Designing an antibody Fv against a DUF6504 protein

The target is a DUF6504 domain-containing protein from Bacillota, possibly a single domain of it: MMFEEIKEPVTVVAVFSRSKVAPRLFTWRQRNYSISRVTASWSDYEGEARRLFFSVVTDGANLYELCFHTRSLQWNLLRIYHD

Starting Fv, numbered sequentially along each chain: VH: EVQLVESGGGLIQPGGSLRLSCAASGLRFSYYNLSWVRQAPGKGLEWVSVIRVSGETDYADSVKGRFTISRDNSKNTLYLQMNSLRAEDTAVYYCARLGSHLESWGQGTLVTVSS VL: DIQMTQSPSSLSASVGDRVTITCQASQDIEDDLNWYQQKPGKAPKLLIYDADSLKTGVPSRFSGSGSGTDFTFTISSLQPEDIATYYCQQGLIPPYTFGQGTRLEIK

Backbone model:
């Protein structure tokens, strides 16, 4: 699989319901990406801080990997996986 | 529809090696994290391993250092290389895709480790 | 590792009965709790994810509740086709451990 490592801050519109976070849209380099499907979500710990990961599909074939840092409340786009 | 089919199971002696395969149709493996789960005869389910879209892997402690999960997205296939097999590894091995939970389970392939 | 303890280990009930199975996590897993059904000789099938979310296509007689460490799975009116073993599983962090299972039979 070909991927592009990005590791950049992004703005995310997300729904917070109870303890769950569901990203709906992200803005990267002034372009909006509507999330049509979350294909996977998982978490890990960086020290004591929990990170939430989401693999998402938009209107194209690319897969975007987003990360939410629960302590800083920051979102990053980590990788783009190209078809 | 989505189908996952495991293969490569069989009878092997303790200390031996075996490679399991999981082939998929109706599902693009490149989009998903993938897992192996096993079930010893008459026993409960035990999560074994995950490989993420990124290539990051993780394992249950009982198999760390002996099992290696891998994938070939061009062949839409998941693998489990099992080395230094023990009698305790005797189980039906299932592959599944991992979203926030396990879905699209295959039918399983039996691995029997016995002298 | 997060340990998952199910109760009861086995259970027998009549068609139409309300069935309840519990699952307890050894530490707070928020609502990252999944329920699977496994019939003899078959692979497990997801019924409920995130503690209370019913998977599409699963009959509404199945439900789940709970958060933190204590979770409950309920069949509101038992049907003959519900004979199976049921497993809970935490999805918070690896290893993604399962409960030991609850075998359900019809009287």

Every structure and binding outcome here is predicted by computation rather than measured.

1. With the starting design as the baseline, what does heavy-chain G99→T / light-chain Y96→L do in CDR-H3 and CDR-L3? Prediction: The effect is positive. G99 only grazes target T39, A40 and S41, whereas T99 forms a backbone-to-backbone hydrogen bond with S41. Threonine may favor an extended backbone suited to this target strand. Y96 brushes target W42, and L96 makes no lasting contact. Either mutation could be responsible, and both enter the baseline.

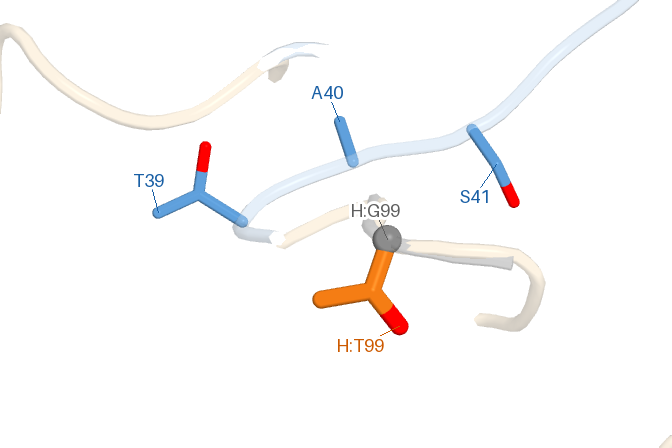
Heavy-chain G99→T beside target T39, A40 and S41, with the old residue gray, the new one orange and the target's residues blue. These views use one predicted model apiece and draw its polar contacts as dashes; the description keeps to bonds found in a majority of the models.

2. What follows from heavy-chain D58→H in CDR-H2? Prediction: Binding is expected to be much stronger. D58 has no stable contact, but H58 rests against target W42, and a ring plausibly suits tryptophan better than a carboxylate does. Heavy-chain V50 and light-chain P94 also close in on W42, while heavy-chain R52 gains a salt bridge to target E65. H58 joins the baseline.

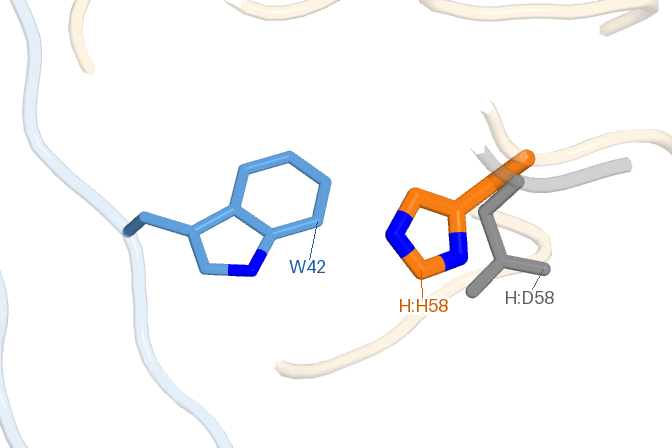
Heavy-chain D58→H with target W42.

3. How does heavy-chain S54→P / H58→D, both in CDR-H2, compare? Prediction: The pair is predicted to be very harmful. The mutant cannot be placed on the target with confidence, so its contacts are unknown. Restoring D58 removes the ring that lay against target W42, which probably accounts for some of the loss. Proline could also strain the loop where S54 skims target Y81. The baseline stays.

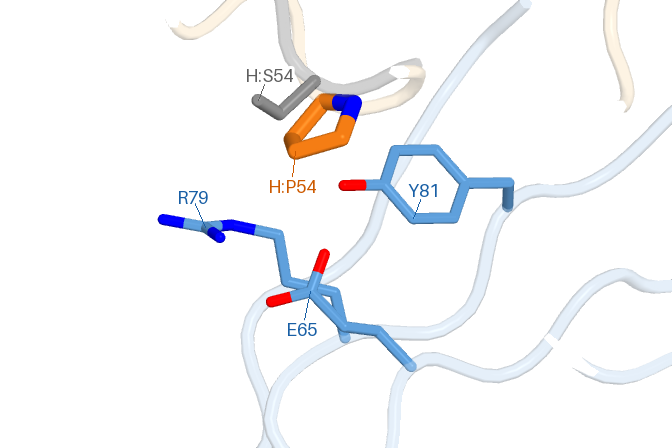
Heavy-chain S54→P with target E65, R79 and Y81.

4. What about heavy-chain Y31→R / S54→T, in CDR-H1 and CDR-H2? Prediction: Modelled binding is much weaker. R31 retains the tyrosine's hydrogen bonds to target T39 and A61 and its packing on T39, V57 and L63. T54, like serine, barely reaches the target. However, heavy-chain V53 leaves target L63, and heavy-chain T99 loses its bond to S41. A charged side chain may sit poorly on this largely nonpolar patch, though neither mutation is isolated. Both are dropped.

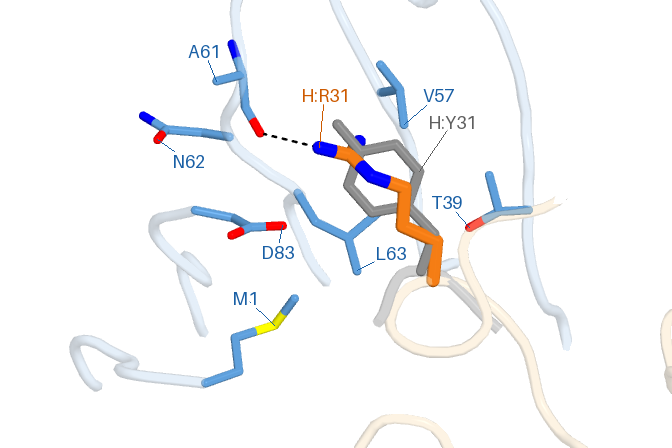
Heavy-chain Y31→R among target T39, V57, A61 and L63.

5. What is the effect of heavy-chain Y32→F / light-chain E30→D, in CDR-H1 and CDR-L1? Prediction: The computed effect is strongly negative. F32 still packs on target T39 and adds R37, while heavy-chain R97 comes near the like charge of R37. The shorter D30 keeps the salt bridge to target R50 but no longer packs against it. Heavy-chain V50 and H58 leave W42, and the bridge from heavy-chain R52 to E65 breaks. These conservative mutations may shift the whole Fv, and neither is kept.

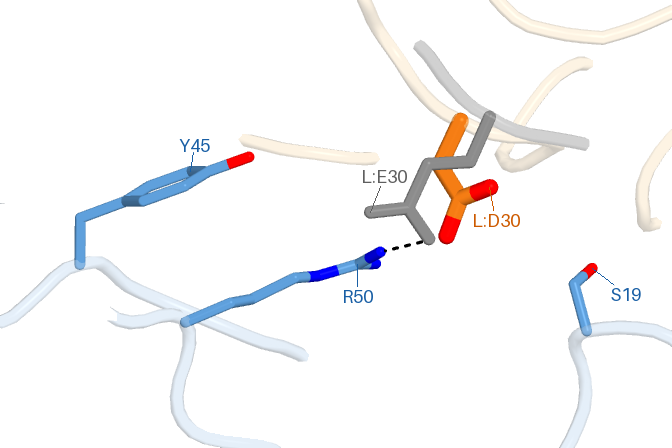
Light-chain E30→D with target S19, Y45 and R50.

6. How does heavy-chain Y31→H fare alone? Prediction: It is predicted to impair binding. H31 holds on to target T39 and L63 and gains a hydrogen bond to D83, but loses the packing on V57 and the bond to the A61 backbone. Heavy-chain T99 also loses S41, and light-chain D31 its salt bridge to R18. Tyrosine's larger ring and hydroxyl seem to span this patch better, so Y31 remains.

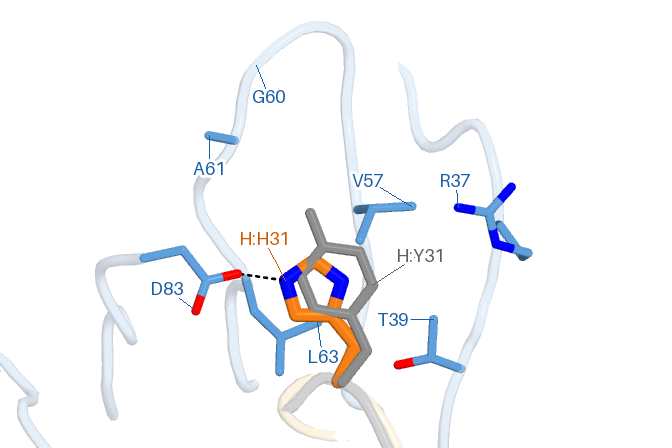
Heavy-chain Y31→H with target T39, V57, A61, L63 and D83.

7. What happens with heavy-chain S54→L / light-chain L92→F, in CDR-H2 and CDR-L3? Prediction: Binding is expected to be far weaker. L54 packs on target R79 and Y81, where serine made little contact. F92 keeps leucine's contacts with S43 and R50, adding packing on Y45 and a backbone hydrogen bond to R50. These gains do not explain the outcome, although the loss of the heavy-chain T99 bond to S41 may contribute. The baseline is unchanged.

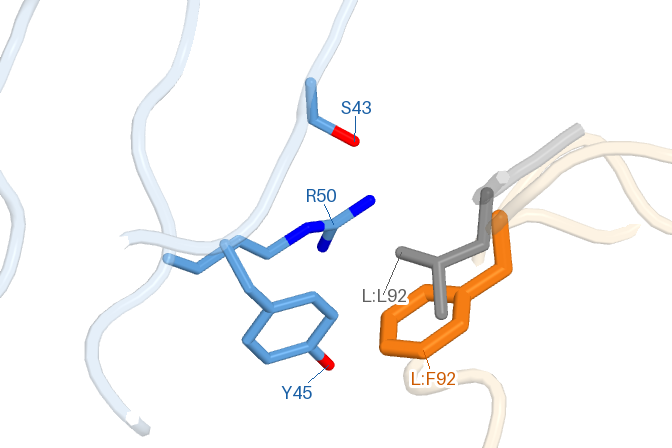
Light-chain L92→F with target S43, Y45 and R50.

8. And heavy-chain S54→L / L98→R, in CDR-H2 and CDR-H3? Prediction: This mutant is predicted to impair binding severely. No reliable bound arrangement emerges. In the baseline, L98 lies against target W42, so arginine may force a charge into a nonpolar contact. Yet L54 also appears in mutant 7, and the blame cannot be divided. Neither mutation is carried forward.

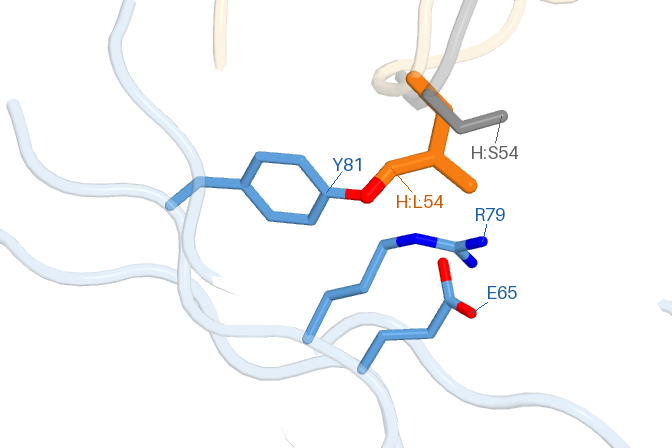
Heavy-chain S54→L with target E65, R79 and Y81.

9. What does heavy-chain V53→I / light-chain P94→V do in CDR-H2 and CDR-L3? Prediction: The pair is predicted to be harmless, with no clear gain. I53 packs on target L63 and Y81 as valine does, and V94 takes over proline's contact with W42. Similar nonpolar side chains appear to serve equally well here. The baseline keeps V53 and P94.

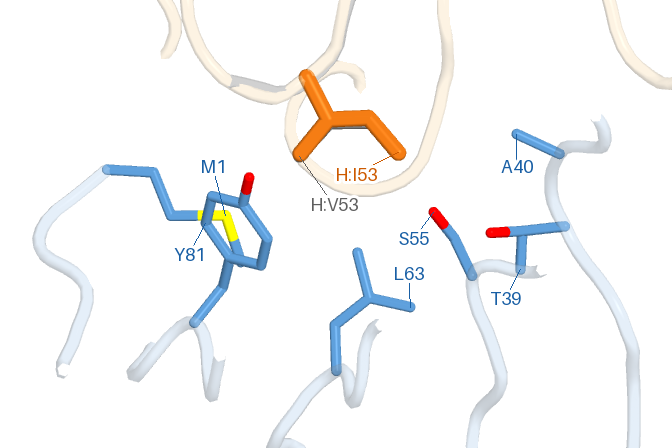
Heavy-chain V53→I with target L63, Y81 and nearby residues.

10. How does light-chain D31→T / I93→F, in CDR-L1 and CDR-L3, compare? Prediction: Computed binding is about the same. T31 preserves the hydrogen bond to target S19 but gives up the salt bridge to R18. F93 packs on Y45 as isoleucine does, and heavy-chain Y31 adds packing on A61. The R18 bridge seems dispensable, unless other changes offset its loss. The baseline stands.

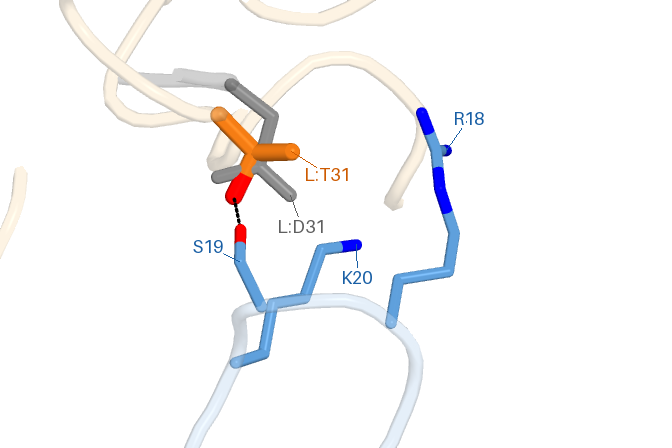
Light-chain D31→T with target R18, S19 and K20.

11. What comes of heavy-chain S54→W alone? Prediction: The predicted effect is neutral. Where serine just brushes target Y81, tryptophan spreads over F3, L63, Y64, E65, R79, I80 and Y81 and hydrogen-bonds to S55 and E65. Heavy-chain S30 gains contacts with Y81 and D83, but heavy-chain V53 loses Y81 and light-chain D31 loses its R18 bridge. There is room for bulk, which may partly replace existing contacts instead of adding to them. S54 stays.

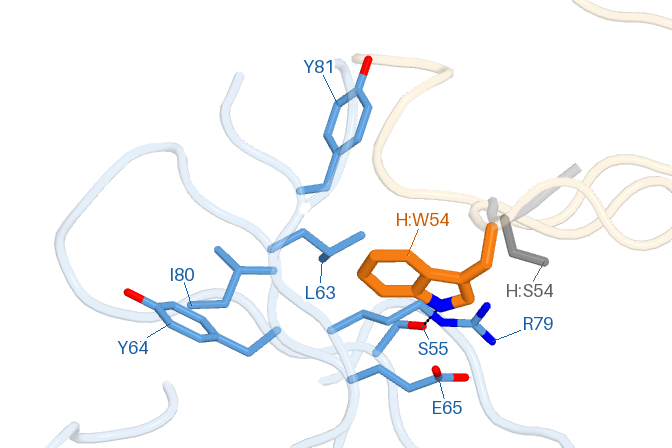
Heavy-chain S54→W with target S55, L63, E65, R79 and Y81.

12. What about heavy-chain S30→L / Y32→H, both in CDR-H1? Prediction: The pair is predicted to be harmful. L30 packs on target M1, which serine only grazes. H32 keeps tyrosine's packing on T39 and adds a hydrogen bond to its backbone. Meanwhile, heavy-chain T99 loses S41 and light-chain D31 loses its R18 bridge, so the local gains may come at the expense of fit elsewhere. Both mutations are dropped.

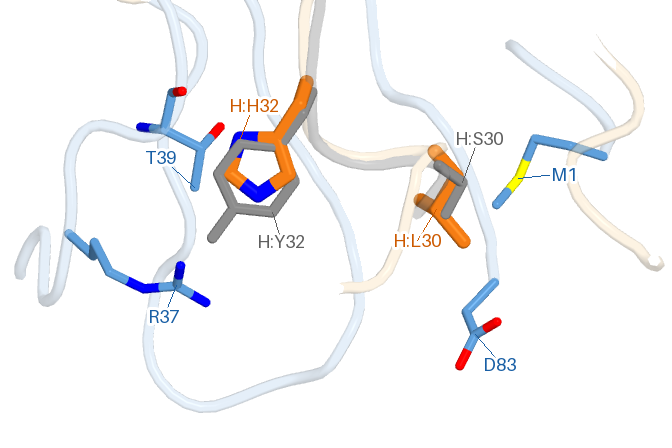
Heavy-chain S30→L / Y32→H with target M1, R37, T39 and D83.

13. How does heavy-chain S30→E / light-chain D32→R behave in CDR-H1 and CDR-L1? Prediction: Modelled binding is much weaker. E30 packs on target M1 but brings a negative charge near D83. R32 trades salt bridges with target K20 and R50 for a positive charge beside R50. Heavy-chain V50 and H58 also leave W42, and heavy-chain R52 loses its bridge to E65. Repulsion at either site, or both, is a likely cause. The baseline stays.

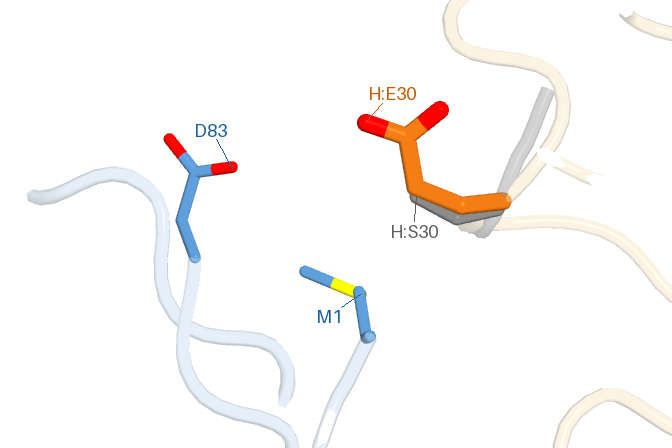
Heavy-chain S30→E with target M1 and D83.

14. What follows from heavy-chain E103→D / light-chain D52→Q, in CDR-H3 and CDR-L2? Prediction: The pair is predicted to be helpful. Neither residue at heavy-chain 103 makes lasting contact with the target. Q52 exchanges a salt bridge with target R18 for a hydrogen bond and packing. Its longer, neutral side chain may lie better along the arginine, but an indirect effect of D103 is also possible. Both enter the baseline.

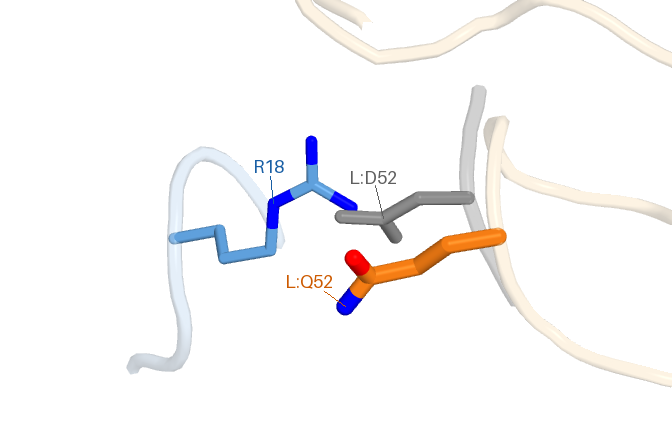
Light-chain D52→Q with target R18.

15. What is the effect of heavy-chain V53→L / light-chain D32→V, in CDR-H2 and CDR-L1? Prediction: The computed effect is negative. L53 preserves the packing on target L63 and Y81, whereas V32 hardly reaches K20 and R50 and cannot form aspartate's salt bridges. Light-chain D31 picks up K20, and heavy-chain Y32 and S54 gain hydrogen bonds, but heavy-chain Y31 loses its bond to A61. The missing acid is the likelier cause, though it is not isolated. Neither mutation is kept.

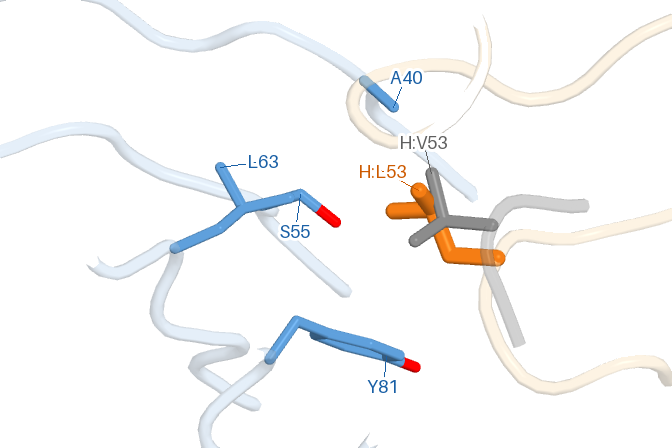
Heavy-chain V53→L with target A40, S55, L63 and Y81.

16. How does light-chain I93→V fare in CDR-L3? Prediction: Binding is expected to be essentially unchanged. In the current baseline, I93 only skims target S43 and Y45, while V93 packs on Y45. Together with F93 in mutant 10, this suggests that nonpolar side chains of varied size fit here. I93 remains.

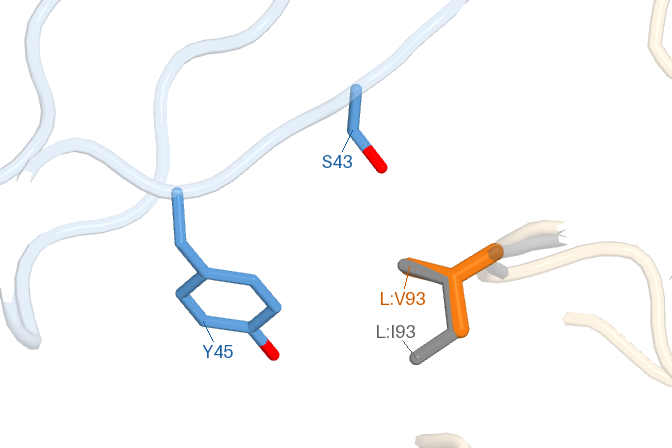
Light-chain I93→V with target S43 and Y45.

17. What does heavy-chain V53→P / light-chain S53→K do in CDR-H2 and CDR-L2? Prediction: Modelled binding is weaker. P53 still packs on target L63 and Y81, and neither serine nor lysine at light-chain 53 makes stable contact. Heavy-chain Y32 gains a bond to R37 and heavy-chain S54 engages Y81, but heavy-chain V50 and H58 leave W42 and the R52 bridge to E65 breaks. Proline may reshape CDR-H2, although lysine could contribute. The baseline stays.

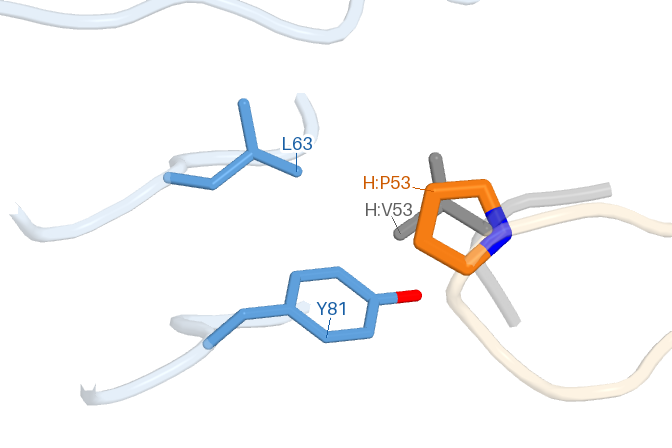
Heavy-chain V53→P with target L63 and Y81.

The best design overall is mutant 14, carrying heavy-chain D58→H / G99→T / E103→D and light-chain D52→Q / Y96→L. Its interface is modelled with confidence, and it is predicted to bind much more strongly than the start.

Final Fv: VH: EVQLVESGGGLIQPGGSLRLSCAASGLRFSYYNLSWVRQAPGKGLEWVSVIRVSGETHYADSVKGRFTISRDNSKNTLYLQMNSLRAEDTAVYYCARLTSHLDSWGQGTLVTVSS VL: DIQMTQSPSSLSASVGDRVTITCQASQDIEDDLNWYQQKPGKAPKLLIYDAQSLKTGVPSRFSGSGSGTDFTFTISSLQPEDIATYYCQQGLIPPLTFGQGTRLEIK

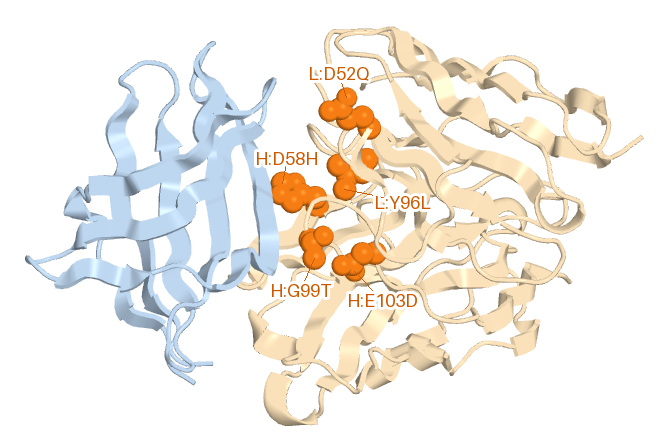
The final complex, with the target pale blue, the binder pale orange and side chains that differ from the start as orange spheres.

For this target, the predictions favor surrounding W42 with a ring at heavy-chain 58, supported by heavy-chain V50 and R52 and a compact nonpolar residue at light-chain 94, with R52 also bridging to E65. They favor tyrosine at heavy-chain 31 across target T39, V57, A61 and L63, and valine or isoleucine at heavy-chain 53 against L63 and Y81. Heavy-chain T99 should keep its backbone bond to S41, since every mutant seen to lose it is predicted to bind more weakly.

On the light chain, the predictions favor acids at 30, 32 and 50 facing target K20 and R50, while R18 accepts a neutral glutamine at 52. Light-chain 31 and 93 appear tolerant. Avoid placing like charges near target R50 or D83, and be wary of new prolines in CDR-H2 or a charge at heavy-chain 98, although these were tried only in pairs. Extra local contacts are not enough, especially when they come with a looser hold on W42 or S41.